# Substitutions in a minibinder against a pyridoxamine 5'-phosphate oxidase putative domain-containing protein from Sphaerotilaceae

Target sequence: MPRLPTDWTAHLESGVSHRLGGSHADGQPEICRGLAAQALPDGRVEVLLAANVADRLLDAVRENGRIAYVAAQPGSHRTLHVKGLDAEVFATTPAHGQLFERCRERFIARVEPYGFSRASIMAIWYDLDVHCLTGIRFTPCGAWDQTPGPGAGQAVELLR

Starting binder: MKEKYFERFLIAFEAAYDNEEYLKKLVKEVGKDMSDEELDEAAEYVYDNLTPEEKNNPKIKKLYKILEKAVEEVKEER

This is the structural model for those sequences.
């Protein structure tokens, strides 16, 4: 199964922002921000979302399995864009709650130097129902390094 | 200093990625002490950190226009 290279799987848990996109069968777009992500040993990517804001995107995923995911690191702007065609909605486990907590703490650590207190990050970024997590899981079918600069758009070679 | 303002703008935009009601509030809070030129440059910074696919997404285009309008409102309110 196609898999992201190791440095990009590490990127997913490194304290990045998570941006998701999808579209309905009629072409209507949906976007939603994610809260955490990881790569599984089998190469699938999981992204966690707050269920209370994800409904429209989840409906689109159920219709056609298409997903676009962007993970951007604050400060460096190192940016991964990944697409999937087999995306499915899944129910999270307590281990996913632990993943969320780790990703949250790493994100807080990355943004605090830019003048955000922990309290403001919690109020701005995590003012969601984080106790009601849901997940989207997919096999990467394409990936690109979208870090701003001359190399932007360079394809990331998936491991087979 | 300038880079801190620009990064704060980008983080605010991402926090409001699917929450249009937050976006105007966050832009006013983050941008209230910025000059007109700094506000324009920060909005450009947000745009430059979107992927090409995001730049063509109608929902993201709408969010970015809301950002631009919020920037103009901050300029007008002071």
């Amino acid at each position: 199964m196609p898999r992201l290279p190791t440095d990009w799987t590490a990127h997913l848990e490194s304290g990045v922002s998570h941006r998701l996109g999808g579209s309905h069968a009629d072409g209507q777009p949906e976007i939603c921000r994610g809260l955490a992500a990881q790569a599984l040993p089998d190469g699938r990517v999981e992204v966690l979302l707050a269920a209370n804001v994800a409904d429209r995107l989840l409906d689109a995923v159920r219709e056609n399995g298409r997903i676009a995911y962007v993970a951007a690191q604050p400060g460096s702007h190192r940016t991964l864009h990944v697409k999937g065609l087999d995306a499915e909605v899944f129910a999270t486990t307590p281990a996913h709650g632990q993943l969320f907590e780790r990703c949250r703490e790493r994100f807080i650590a990355r943004v605090e130097p830019y003048g955000f207190s922990r309290a403001s990050i919690m109020a701005i970024w995590y003012d969601l129902d984080v106790h009601c997590l849901t997940g989207i899981r997919f096999t990467p079918c394409g990936a690109w390094d979208q870090t701003p600069g001359p190399g932007a758009g360079q394809a990331v070679e998936l491991l087979r | 200093m300038k880079e801190k303002y620009f990064e704060r703008f980008l983080i605010a935009f991402e926090a409001a990625y699917d929450n249009e009601e937050y976006l105007k509030k966050l832009v006013k809070e983050v941008g209230k002490d910025m000059s007109d030129e700094e506000l324009d440059e920060a909005a450009e910074y947000v745009y430059d950190n979107l992927t090409p696919e995001e730049k063509n997404n109608p929902k993201i285009k709408k969010l970015y226009k809301i950002l631009e309008k919020a920037v103009e409102e901050v300029k007008e309110e002071r």

All structures and binding outcomes here are predictions from modelled interfaces, not measurements.

## Design 1: K4R/E14D/N49S

Q: The starting binder is the first parent. Its K4 touches target P113 and Y114, E14 meets target S17, R19 and W125, and N49 hydrogen-bonds to target R19 and H77. With K4R/E14D/N49S, would predicted binding strengthen?

A: No, it would weaken instead. R4 keeps the lysine's contacts, but D14 loses target W125 and S49 forms neither hydrogen bond. The shorter side chains may lack reach.

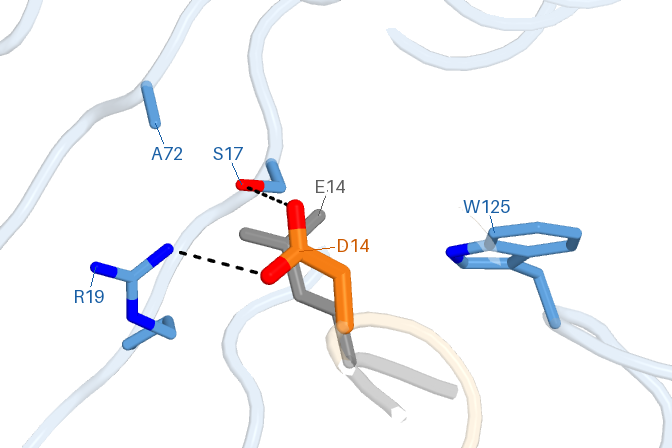
E14D beside target S17, R19 and W125, with the old side chain gray, the new one orange and target residues blue. The close-ups each come from a single predicted structure, whose polar contacts are dashed; the text goes by what most predictions agree on, which may be fewer bonds.

## Design 2: R8Y/D18Y/N49D

Q: Binder R8 rests on target Y114 and F116, D18 on target I31, and N49 bonds to target R19 and H77. True or false: R8Y/D18Y/N49D would impair predicted recognition.

A: False; it stays about steady. Y8 retains only target F116 and D49 loses the hydrogen bonds, while Y18 lies against target R33, V53 and L128. The new packing may offset the losses.

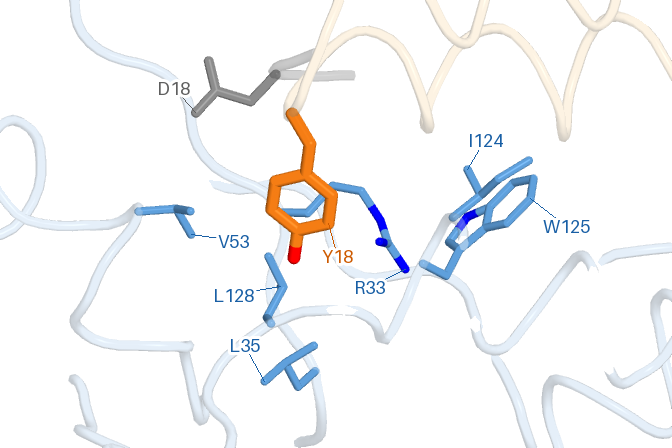
D18Y near target R33, V53 and L128, with the old binder overlaid.

## Design 3: L10E/T51S/E54N

Q: Binder L10 grazes target H77, T51 contacts target V70 and Q146, and E54 forms a salt bridge with target R19. Is L10E/T51S/E54N predicted to bind worse than the parent?

A: Yes, far worse. No reliable bound structure emerges, so the cause is uncertain, but neutral N54 cannot supply the salt bridge.

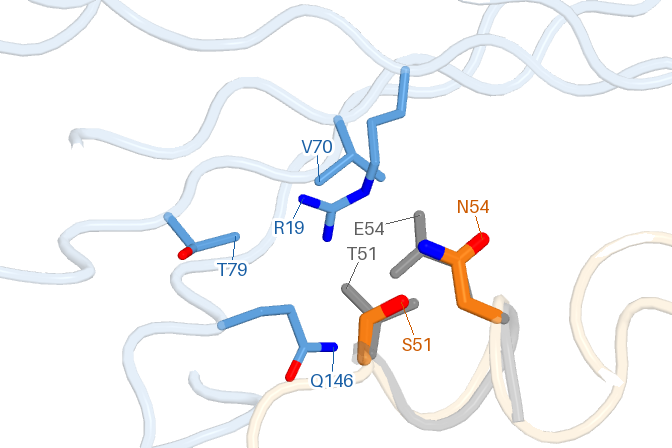
T51S/E54N placed on the parent's pose, near target R19, V70 and Q146.

## Design 4: E7M/A15L

Q: In binder helix 1, E7 touches target G75, H77 and Y114, and A15 touches target R33, I124 and W125. Can E7M/A15L out-bind the parent in the model?

A: No, it roughly ties. M7 trades hydrogen bonds for packing that takes in target P74, and L15 switches to target F107, F116 and I121. One set of contacts seems to replace another of similar worth.

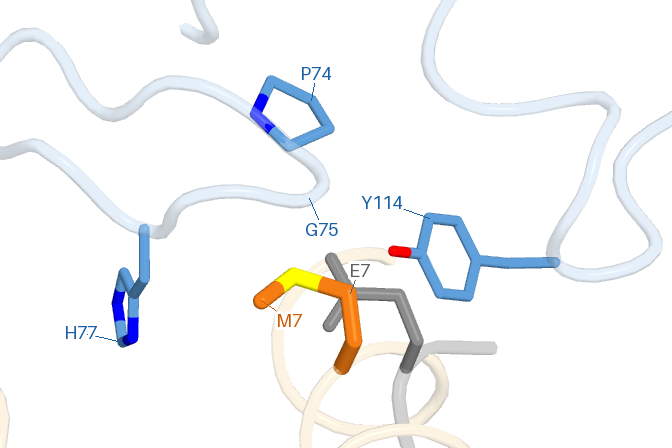
E7M among target P74, G75, H77 and Y114.

## Design 5: K4R/E14Q

Q: Binder K4 hydrogen-bonds to the target's P113 backbone, and E14 bonds to target S17 and pairs with R19. Would K4R/E14Q strengthen predicted binding?

A: No, it would weaken. R4 loses the backbone bond, and Q14 merely rests against target R19. Glutamine has glutamate's length without its charge, so the missing salt bridge probably contributes.

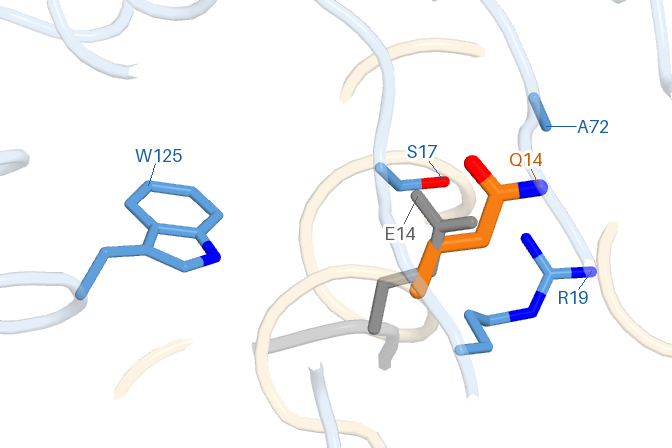
E14Q beside target S17, R19 and W125.

## Design 6: N57Q/I60V

Q: Binder loop residue N57 skims target P29 and I31, and I60 in helix 5 sits against target I31. True or false: N57Q/I60V would impair predicted recognition.

A: True, and severely. Q57 presses on both target residues, V60 hardly reaches I31, and binder K59 loses its salt bridge with target E30. A longer loop residue beside a smaller hydrophobic one may unsettle this edge.

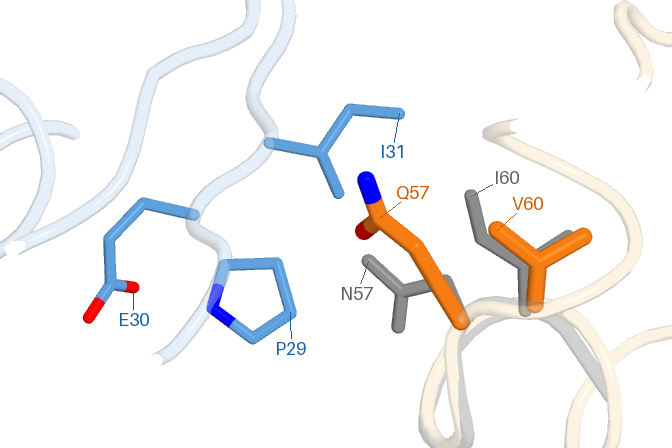
N57Q/I60V near target P29, E30 and I31, with the old binder overlaid.

## Design 7: R8Q/P58K

Q: Binder R8 lies on target Y114 and F116, and P58 in helix 5 on target P29. Is R8Q/P58K predicted to bind worse than the parent?

A: No, better, and it becomes the parent. Q8 keeps target F116 and hydrogen-bonds to the Y114 backbone, while K58 only brushes target P29. Binder D18 gains a salt bridge with target R33. The glutamine's amide may anchor helix 1, though neither substitution is tested alone.

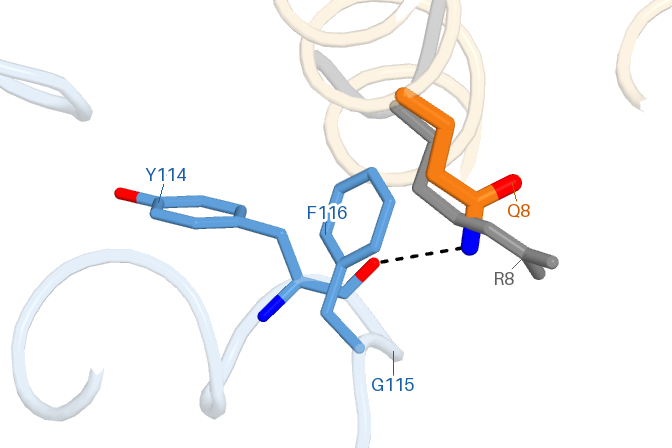
R8Q beside target Y114, G115 and F116.

## Design 8: E14D/E53Q

Q: Binder E14 meets target S17, R19 and W125, while E53 in helix 4 bonds to target H81 and pairs with K83. Can E14D/E53Q out-bind the parent in the model?

A: No, it falls far short. D14 still pairs with target R19 but loses the S17 hydrogen bond and W125. Q53 holds target H81 but loses K83. Reduced reach and lost charge probably add up.

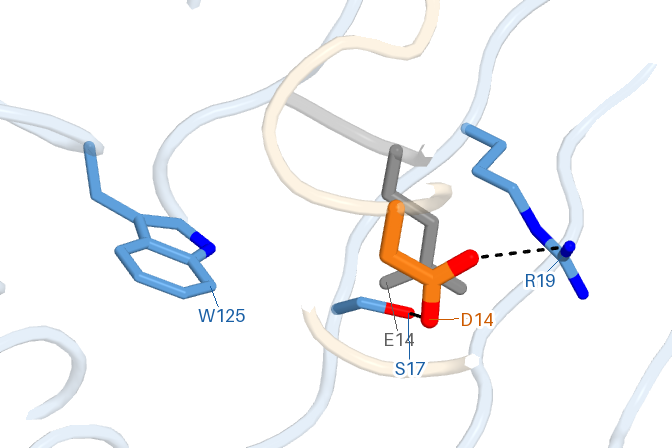
E14D beside target S17, R19 and W125.

## Design 9: E14R/L50I/K59Y

Q: Binder E14 pairs with target R19, which L50 grazes, and K59 touches target P29 and I31 and pairs with E30. Would E14R/L50I/K59Y strengthen predicted binding?

A: No, it would weaken greatly. The binder shifts, R14 lies against target H77 and P148, I50 has no lasting contact, and Y59 keeps only target I31. Both salt bridges vanish, and target R19 probably repels the new arginine.

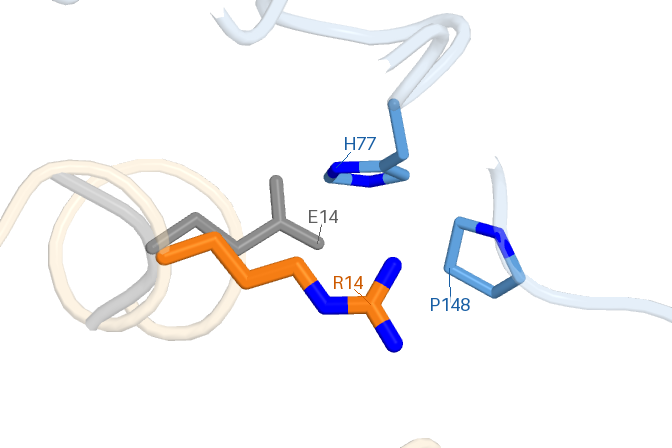
E14R near target H77 and P148, with the old binder overlaid.

## Design 10: Y17D/N49H/L50E

Q: Binder Y17 covers target R19, I31, C32 and R33, N49 makes a backbone hydrogen bond to target R19, and L50 grazes it. True or false: Y17D/N49H/L50E would impair predicted recognition.

A: True, and heavily. D17 pairs with target R33 but leaves R19, as do H49, E50 and binder E14. The new salt bridge apparently cannot replace the network around that arginine.

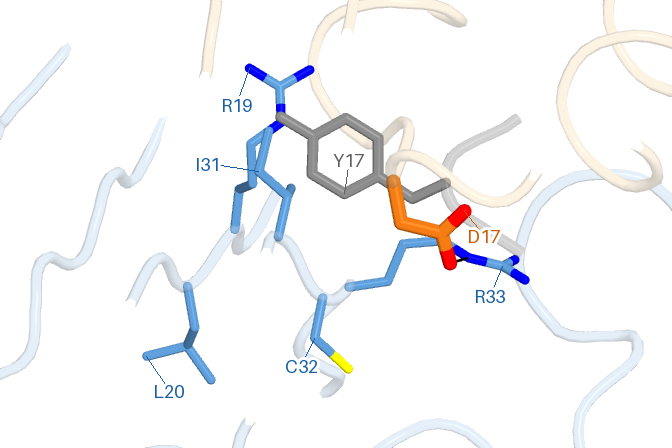
Y17D among target R19, I31, C32 and R33.

## Design 11: K4R/E53Q

Q: Binder K4 rests on target Y114, and E53 engages target H81 and K83. Is K4R/E53Q predicted to bind worse than the parent?

A: Yes, it is worse. R4 packs as before, while Q53 loses both the hydrogen bond to target H81 and the salt bridge with K83. Lost charge is the likelier cause, although K4R may contribute.

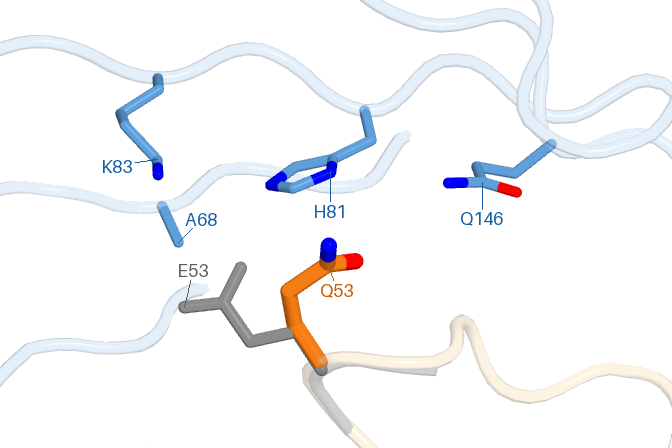
E53Q near target H81 and K83.

## Design 12: E3R/Y17H/K59Y

Q: Binder E3 skims target Y114, Y17 spans target R19 and I31 to R33, and K59 pairs with target E30. Can E3R/Y17H/K59Y out-bind the parent in the model?

A: No, it falls far short, with no trustworthy placement on the target. A smaller ring at 17 and lost charge at 59 are plausible causes, but there are no contacts to check.

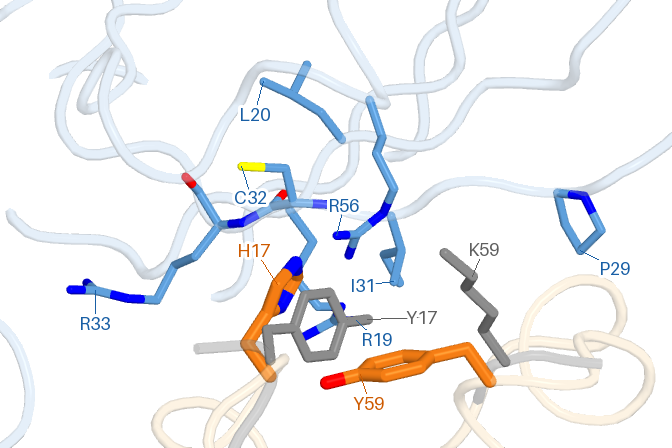
Y17H/K59Y near target R19, P29, I31 and R33.

## Design 13: I11L/A15E

Q: Binder I11 nestles among target F107, V111, F116 and W125, and A15 touches W125 too. Would I11L/A15E strengthen predicted binding?

A: No, it would weaken sharply. L11 keeps the same partners, E15 pairs with target R33 and touches I124, and binder E14 loses target W125. A charge beside this hydrophobic patch may be costly, or leucine's branching may fit poorly.

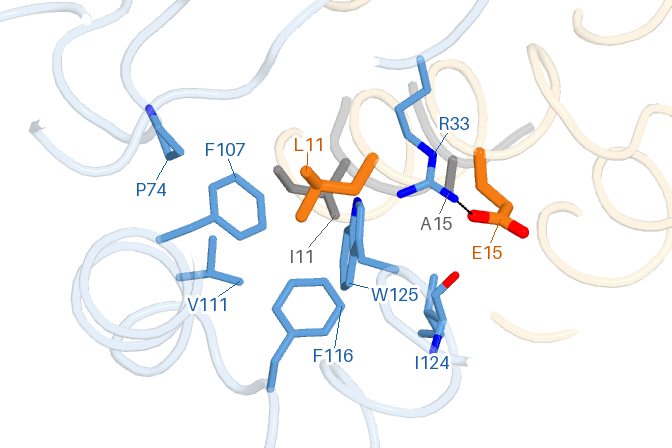
I11L/A15E near target R33, F107, V111, F116 and W125.

## Design 14: K4M/E54Y

Q: Binder K4 lies on target Y114, and E54 pairs with target R19. True or false: K4M/E54Y would impair predicted recognition.

A: True, drastically. As with E54N, the model finds no dependable complex. Both designs remove the acid at 54, which suggests that its salt bridge matters.

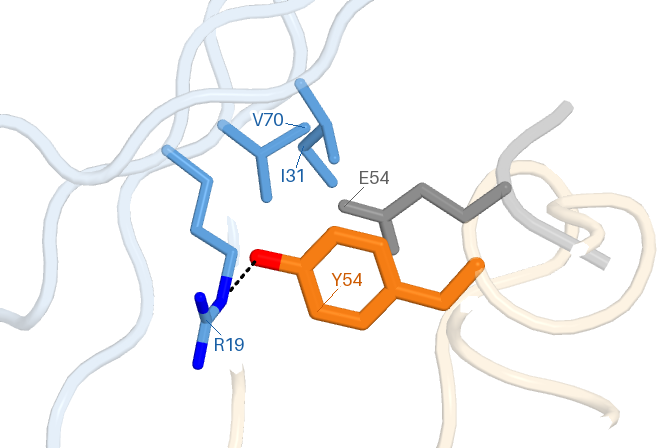
E54Y near target R19, I31 and V70.

## Design 15: E7M/Y22K/N57S

Q: Binder E7 meets target H77 and Y114, Y22 in helix 2 rests on target I124, and N57 skims target P29 and I31. Is E7M/Y22K/N57S predicted to bind worse than the parent?

A: No, better, and it becomes the parent. M7 packs against target P74, H77 and Y114, and S57 against target P29. K22 bonds to the target's I124 backbone and pairs with D127, despite the positive R33 nearby. Since E7M only tied when combined with A15L, the lysine or serine may matter more, but neither is isolated.

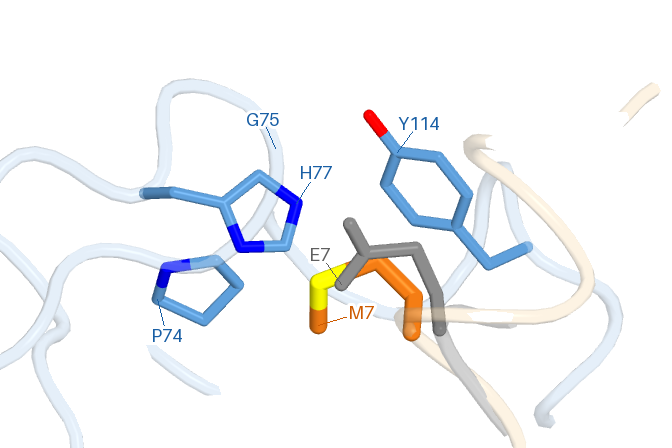
E7M among target P74, G75, H77 and Y114.

## Design 16: K4H/I11L/E54D

Q: Binder K4 touches target Y114, I11 fills the patch of target F107, V111, F116 and W125, and E54 meets target R19 and I31. Can K4H/I11L/E54D out-bind the parent in the model?

A: No, it falls far short. The binder moves, and although H4 bonds to the target's P113 and Y114 backbone, L11 exchanges target F107 for P74. D54 keeps target R19 but loses I31, and binder E14 lets go of R19. Side-chain shape and length seem to matter even when the chemistry is conserved.

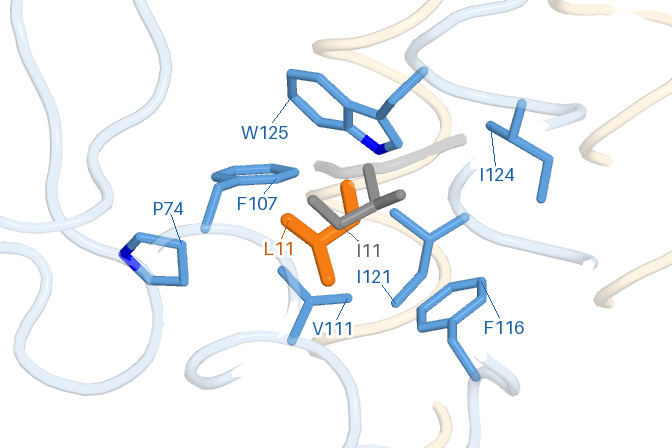
I11L among target P74, F107, V111, F116 and W125.

## Design 17: L10Y/E54R/K58R

Q: Binder L10 grazes target H77, E54 pairs with target R19, and K58 brushes target Q28. Would L10Y/E54R/K58R strengthen predicted binding?

A: No, it would weaken greatly. Y10 packs on target H77, R58 makes no lasting contact, and R54 sits beside the like charge of target R19. Repulsion may explain why the binder shifts and its I11 leaves target F107 and W125.

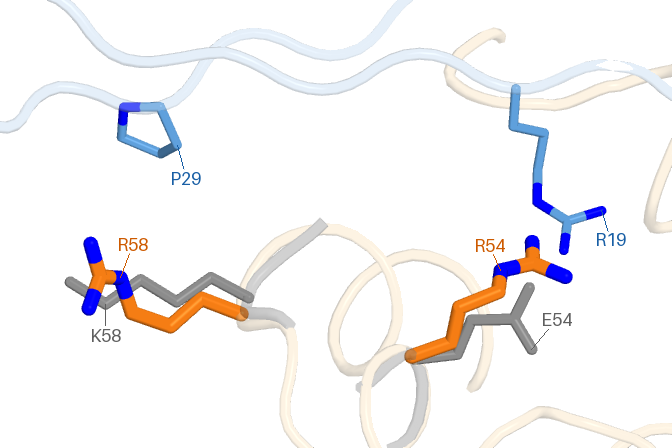
E54R/K58R near target R19 and P29, with the old binder overlaid.

## Design 18: E14D/Y17L/K61Q

Q: Binder E14 engages target S17, R19, R33 and W125, Y17 covers target R19, I31 and R33, and K61 has no regular partner. True or false: E14D/Y17L/K61Q would impair predicted recognition.

A: True, it would be impaired. D14 keeps its salt bridge but loses target S17, L17 loses target I31, and Q61 remains unengaged. The smaller residues at 14 and 17 probably cover less of the surface.

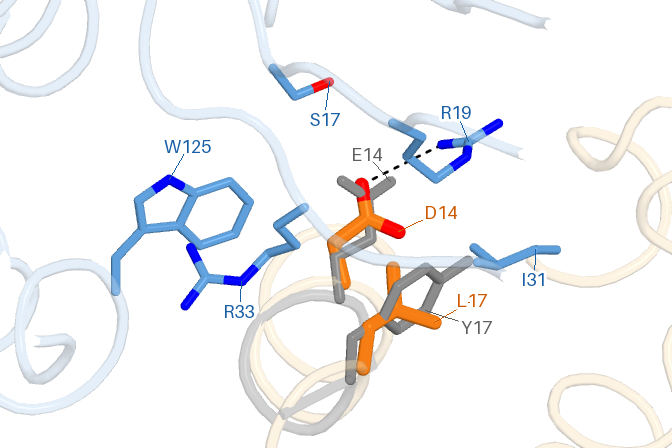
E14D/Y17L near target S17, R19, I31, R33 and W125.

## What the predictions favor

Design 15 is the best overall. It carries E7M/R8Q/Y22K/N57S/P58K and is predicted to bind far better than the starting binder.

Final binder: MKEKYFMQFLIAFEAAYDNEEKLKKLVKEVGKDMSDEELDEAAEYVYDNLTPEEKNSKKIKKLYKILEKAVEEVKEER

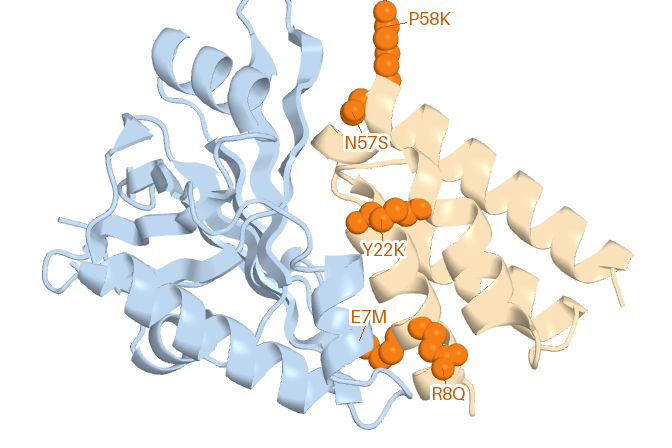
The final complex, with the target pale blue, the binder pale orange and side chains changed from the start shown as orange spheres.

Because substitutions come in groups, preferences at single positions are inferences. The predictions favor glutamates at binder positions 14 and 54, both paired with target R19, and at 53, paired with target K83. Every design that replaces one is predicted to bind worse, even when aspartate preserves the charge.

Along binder helix 1, they favor isoleucine at 11 in the patch of target F107, V111, F116 and W125, an uncharged residue such as alanine at 15, and tyrosine at 17 across target R19, I31 and R33. Methionine at 7 and glutamine at 8 suit the surface around target Y114. At the edges, they favor lysine at binder 22 for target D127, and serine at 57, lysine at 59 and isoleucine at 60 beside target P29 and I31.

The changes to avoid are positive charges facing target R19, neutralizing or shortening the glutamates, placing an acid at binder 15, and trimming or reshaping the side chains at binder 11, 17 and 60.